Editing a minibinder against a Streptomyces PBS lyase

A phenylalanine in a surface loop was the most distinctive residue of this site on a Streptomyces PBS lyase, the target of a 64-residue helical minibinder. All structures and binding outcomes described here were computed, and none was measured.

Target sequence: MVEGLSGPLRGAGEDQGMGSLLRGVSGVRWGELRYATGAAAGGVPPLLSRIAYGDESTARIAVDDLGDAICALGFVVGEATAPTVPFLLELAGSPHVACKAELLDLLGNICRADQWHSAAAATRGREDHADYRRQTGWETAARAAVHAGRPAVEGLASSVRPEEAAPARKLLLTMDSTPPFPEP

Starting binder: MKLKEYEQLKKMLQDLQLSKDAGDASAASFEEIFDFLENSKDPDAPKMLKKFRRFVKLRFGIKR

In the starting model, the binder's Y6, L9, K10 and L13, all in helix 1, gathered around that phenylalanine, the target's F75. Further along, helix 1 met the target helix bearing D114, Q115, W116, S118 and A119. The binder's helix 3 lay against the target's loop residues T37, A72, L73 and V76 and its helical D64 and D68. Each mutant was made from the best design so far, initially this one, and compared with it.

Mutant 1. The variant assessed was K10->M/L18->R, and its predicted binding was far weaker than that of the starting design. In helix 1, K10 had touched the target's F75, formed a salt bridge with D114 and made a backbone hydrogen bond to Q115. The binder docked differently, with M10 against the target's A36 and V76. L18 had rested on the target's A119 and Y132, while R18 found no lasting partner. Removing a charge pair and putting a charge on a nonpolar patch could both have hurt.

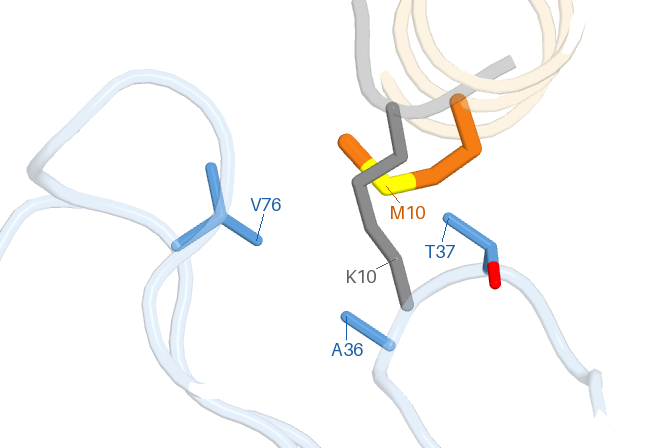
K10->M near the target's A36, T37 and V76, with the old binder overlaid on the new pose, the old side chain gray, the new one orange and target residues blue. Here and below, any dashes link polar atoms that lie close in one sampled model; the text follows the consensus of the predictions, so the two can differ.

Mutant 2. According to the structural model, K10->I/K47->R greatly decreased binding. The pose changed again, and I10 lay on the target's W116. In helix 3, K47 had paired with the target's D64, but R47 paired with D114, formerly K10's partner. Forming a salt bridge somewhere was apparently no substitute for the original arrangement.

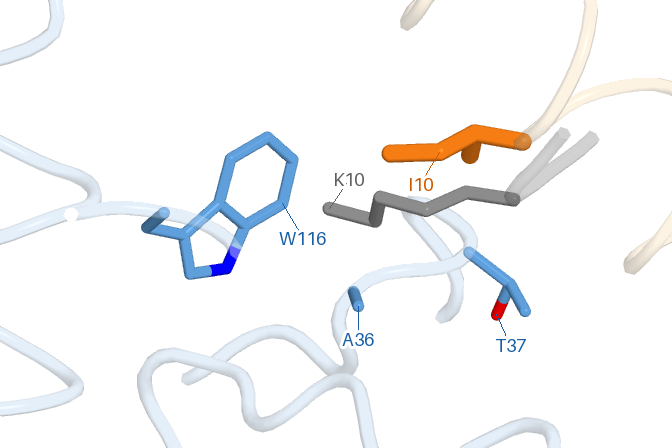
K10->I with the target's A36, T37 and W116, the old binder overlaid on the new pose.

Mutant 3. Y6->L/K10->W left the binder's predicted hold on the target looser. L6 still touched the target's F75 but lacked the hydroxyl for tyrosine's hydrogen bond to the G74 backbone. W10 lay against the target's F75 and Q115 with no charge to offer D114. The binder's Q14 also lost its hydrogen bonds to the target's Q115 and S118, and a new one from R59 to the target's A36 backbone seemingly did not compensate.

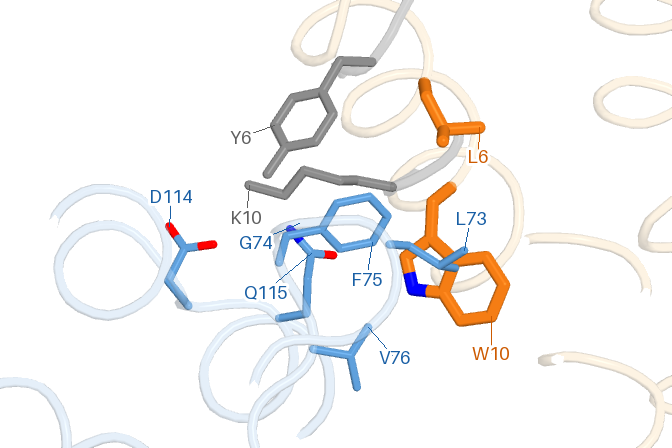
Y6->L/K10->W with the target's G74, F75, D114 and Q115.

Mutant 4. For K10->F/L13->I/K51->Y, modelled binding was weaker than that of the starting design. The binder settled in another pose: F10 met the target's T37 and V76, I13 moved from F75 to L73, and Y51 lay on F75. In helix 3, K51 had bridged the target's D64 and D68, so this mutant gave up charge pairing on both helices, a plausible cause of the rearrangement.

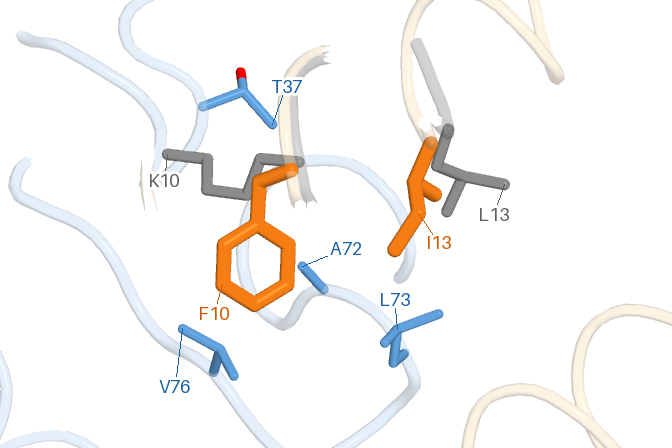
K10->F/L13->I with the target's T37, A72, L73 and V76, the old binder overlaid on the new pose.

Mutant 5. The model indicated that F55->L/R59->M decreased binding. In helix 3, the F55 ring had spanned the target's T37, A72, L73 and V76, whereas the smaller leucine reached only L73, which may explain the drop. M59 touched the target's T37 as arginine had. The binder's D21 gained a hydrogen bond to the target's Y132, while Q14 lost its bonds to Q115 and S118.

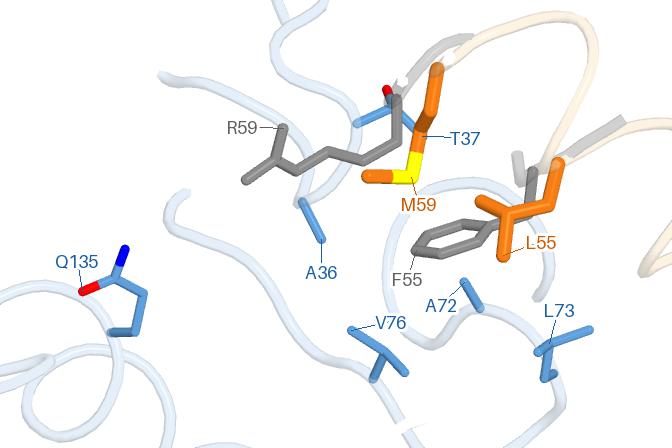
F55->L/R59->M with the target's T37, A72, L73 and V76.

Mutant 6. Y6->R/D21->K left the predicted hold tighter, and this became the best design so far. R6 kept contact with the target's F75 and traded the G74 hydrogen bond for one to N109, despite lying near the positive R112. D21, further along helix 1, had touched the target's H129, but K21 had no regular partner. The binder's Q17 gained a hydrogen bond to the target's Q115 as K10 lost its own. These exchanges did not clearly explain the gain.

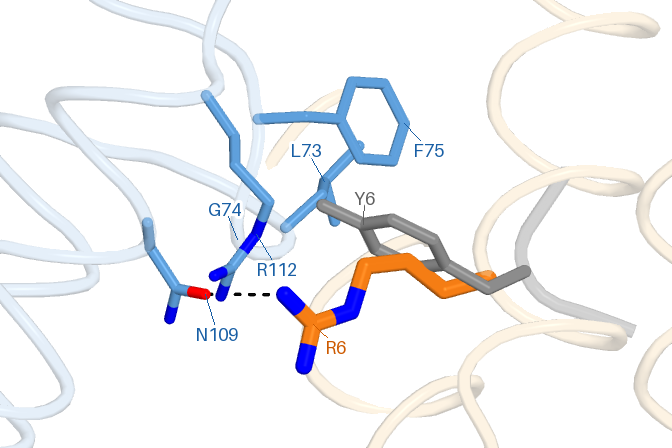
Y6->R with the target's G74, F75, N109 and R112.

Mutant 7. Next came Q14->A/K47->R/R59->V, whose computed binding was weaker than that of mutant 6. In helix 1, A14 still touched the target's Q115 but could not replace glutamine's hydrogen bonds to Q115 and S118. R47 only grazed the target's D64, and V59 stayed on T37. The lost polar contacts may have outweighed a new salt bridge between the binder's K21 and the target's D131.

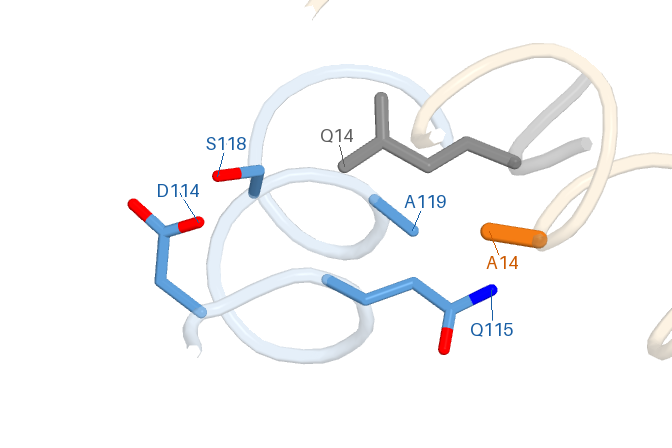
Q14->A with the target's D114, Q115, S118 and A119.

Mutant 8. In the model, R6->S/Q17->M decreased binding. The short S6 hardly reached the target's F75 and lost the bond to N109. In helix 1, M17 still lay on the target's W116 but gave up glutamine's hydrogen bond to Q115. Any relief from removing a positive charge near the target's R112 was apparently too small to cover these losses.

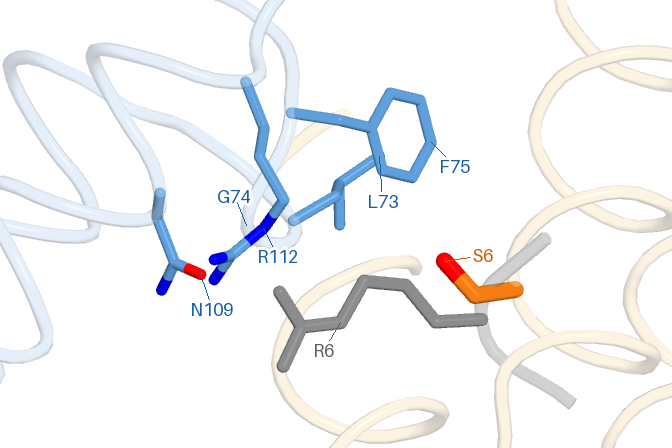
R6->S with the target's F75, N109 and R112.

Mutant 9. L18->A/K47->L/L58->F left the modelled hold much looser. L18 had covered the target's W116 and A119, while alanine merely brushed A122. L47 lost the salt bridge to the target's D64, and F58 in helix 3 touched T37 just as leucine had. The pose shifted, and the binder's R6 came off the target's F75, perhaps because both helices had lost a point of support.

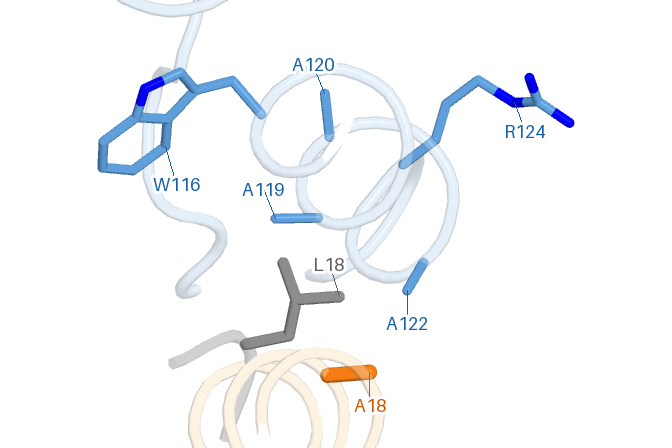
L18->A with the target's W116, A119 and A122.

Mutant 10. With K20->H/R59->V, predicted binding was weaker than that of the best design so far. Neither residue at position 20 in helix 1 engaged the target consistently, and V59 kept the contact with the target's T37. The binder's Q14 moved from the target's Q115 toward the S118 backbone. The edited residues' own contacts did not explain the result.

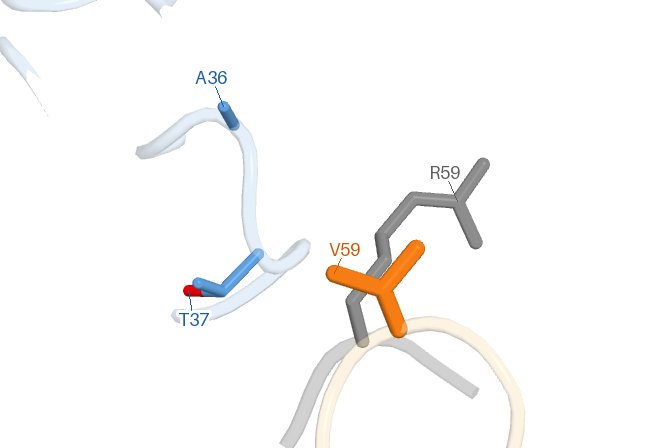
R59->V with the target's A36 and T37.

Mutant 11. By the model's account, K10->I/K51->R/F52->M sharply decreased binding. R51 preserved the salt bridges to the target's D64 and D68, and its helix 3 neighbor M52 stayed on L73. I10 still touched the target's F75 and Q115 but could not pair with D114. That was the most obvious chemical loss, although the binder's R6 and Q14 also lost their bonds to the target's N109 and S118, respectively.

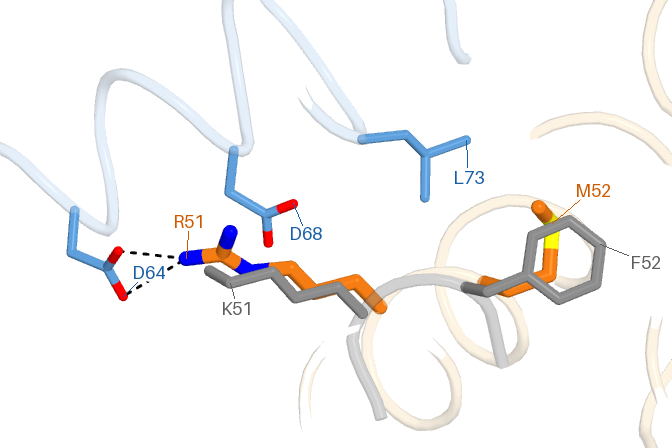
K51->R/F52->M with the target's D64, D68 and L73.

Mutant 12. L18->V/F55->M left the computed hold far looser. The shorter V18 touched the target's T123 instead of W116 and A119. M55 reached only the target's L73, like the leucine in mutant 5, which suggested that this broad patch suited a ring better than an aliphatic chain. The binder's R6 also came away from the target's F75.

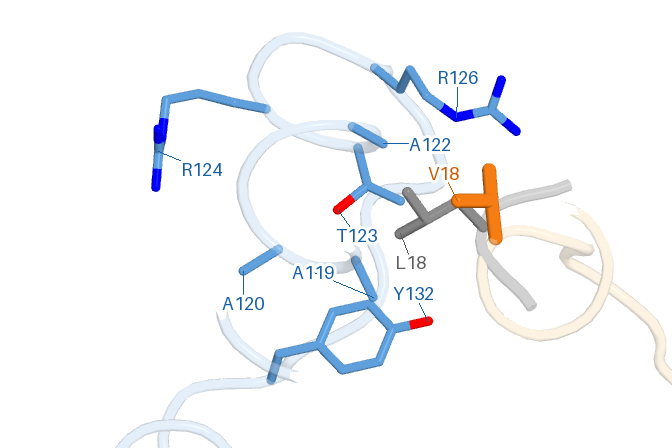
L18->V with the target's A119, A122, T123 and Y132.

Mutant 13. For the K10->E/K51->A/F52->Y variant, predicted binding was far weaker than that of mutant 6. The model could not place the binder reliably, so no new contacts could be read. In the old pose, E10 would have faced the like charge of the target's D114, and A51 could not have paired with D64 or D68. The effect of adding a hydroxyl at position 52, beside the target's L73, remained unknown.

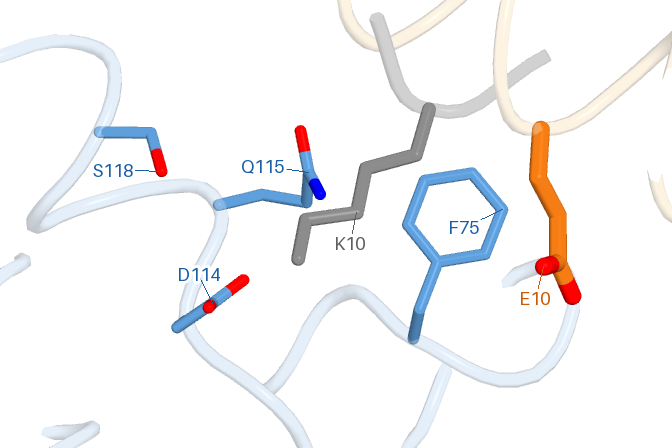
K10->E with the target's F75, D114, Q115 and S118.

Mutant 14. The structural model had Q17->R/K47->R decreasing binding. R47 kept the salt bridge to the target's D64, and R17 stayed on W116 but lost the hydrogen bond to Q115. The binder's Q14 also let go of Q115 and lost its bond to the target's S118. With mutant 8, this hinted that glutamine's amide was useful at position 17.

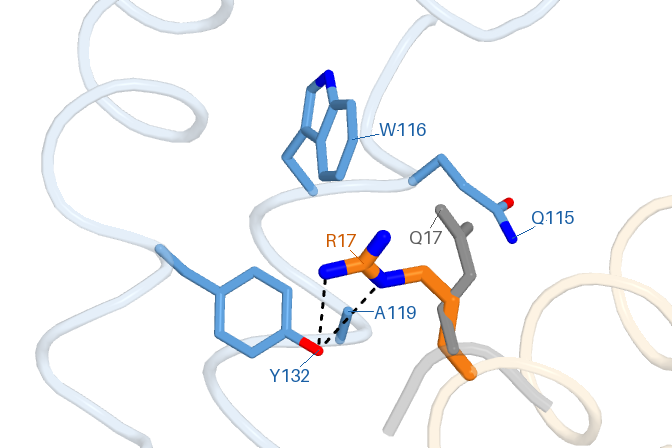
Q17->R with the target's Q115, W116, A119 and Y132.

Mutant 15. R6->S/K47->H left the predicted hold much looser. S6 made no lasting contact, giving up the target's F75 and N109. H47, shorter than lysine and mostly uncharged, scarcely reached the target's D64, and the binder's Q14 again lost its hydrogen bonds. The drop was larger than with the same serine in mutant 8, possibly because of the missing salt bridge.

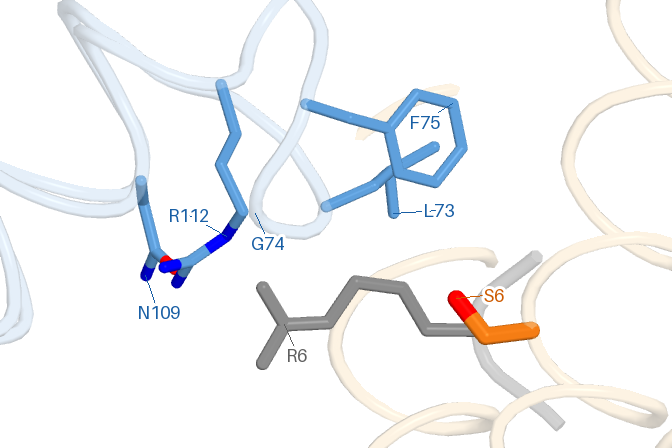
R6->S with the target's G74, F75, N109 and R112.

Mutant 16. The L9->A/L18->F/F52->L variant had far weaker modelled binding than the best design so far. In helix 1, L9 had leaned on the target's F75, which alanine no longer reached. F18 kept the target's W116 and A119 and added A122, while L52 stayed on L73. Uncovering part of F75 was the clearest loss, though a poor fit of either other side chain could have contributed.

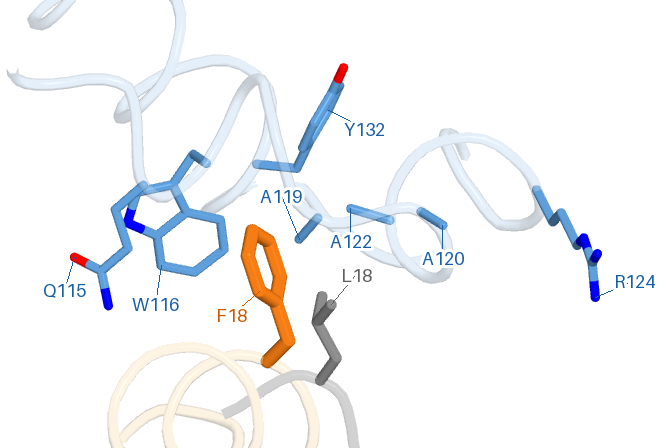
L18->F with the target's W116, A119 and A122.

Mutant 17. According to the model, L13->V/M48->Q increased binding, and both edits were carried forward. V13 touched the target's L73 as well as F75. In helix 3, M48 had simply rested on the target's L73, whereas Q48 hydrogen-bonded to its backbone. The binder's R6 exchanged contact with the target's F75 for a bond to the G74 backbone, and K10 regained its backbone bond to Q115. Loops often leave backbone groups unpaired, so satisfying them may have helped.

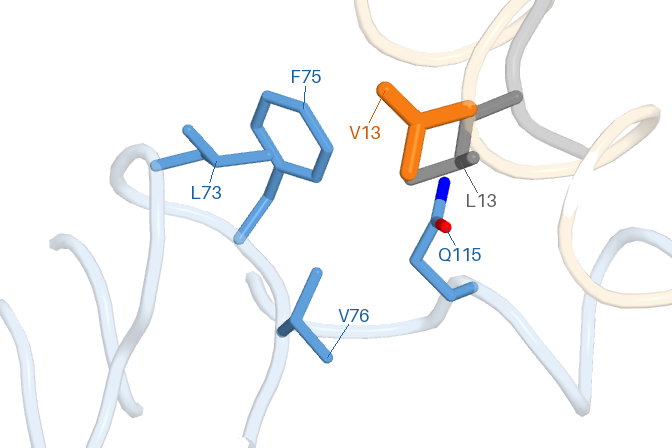
L13->V with the target's L73, F75, V76 and Q115.

Mutant 18. L18->I/F55->Y/R59->V left the predicted hold tighter than that of mutant 17, and the edits were kept. I18 lay on the target's A119 and T123, where leucine had covered W116, A119 and Y132. Y55 retained the target's A72 and L73 but not T37 or V76, and V59 stayed on T37. The binder's K21 now lay against the target's A130 and Y132 and bonded to the D131 backbone, possibly offsetting those losses and that of Q14's bond to Q115. No edit could be credited alone, and R59->V had also appeared in mutants predicted to bind more weakly.

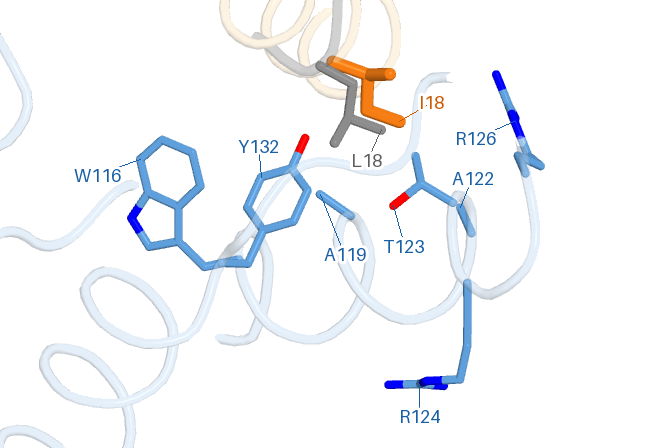
L18->I with the target's W116, A119, T123 and Y132.

Mutant 18 was the best design overall, with a confidently modelled interface and far stronger predicted binding than the start. It carried Y6->R/L13->V/L18->I/D21->K/M48->Q/F55->Y/R59->V.

Final binder: MKLKEREQLKKMVQDLQISKKAGDASAASFEEIFDFLENSKDPDAPKQLKKFRRYVKLVFGIKR

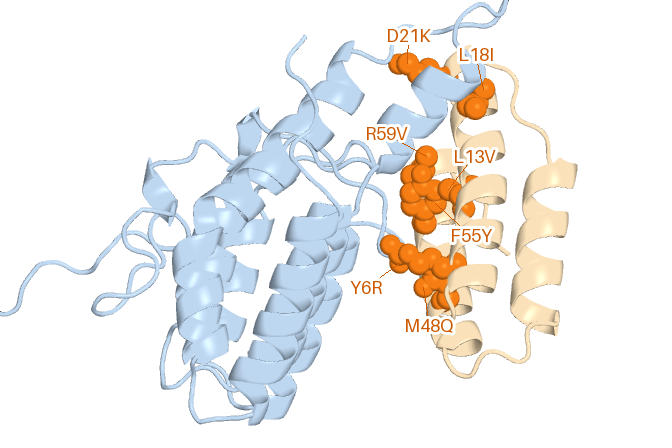
The whole final complex, with the target pale blue, the binder pale orange and side chains that differ from the start as orange spheres.

Since edits always came in groups, the preferences at each position remained inferences. The predictions favored nonpolar cover for the target's L73 and F75, supplied by the binder's L9, V13 and F52, with an aromatic ring at position 55 against the target's A72 and L73. They also favored lysines at binder positions 10, 47 and 51, facing the target's D114, D64 and the D64/D68 pair, respectively. Every mutant that replaced one of these fared worse, even when the replacement was arginine.

Position 18 did best with leucine or isoleucine against the target's A119. Glutamine suited positions 17 and 48, bonding to the target's Q115 and the L73 backbone, and lysine at 21 could reach the target's loop from A130 to Y132. Arginine at position 6 was part of an improvement, though it ended near the target's R112 without a clear favorable contact. The binder's Q14 finished against the target's S118 and A119 without its original hydrogen bonds, so these appeared dispensable, while L58 and V59 covered the target's T37.

The changes to avoid, according to the predictions, were removing or reversing the charges facing the target's aspartates, cutting binder positions 6, 9, 14 or 18 down to serine or alanine, and replacing the ring at position 55 with an aliphatic chain.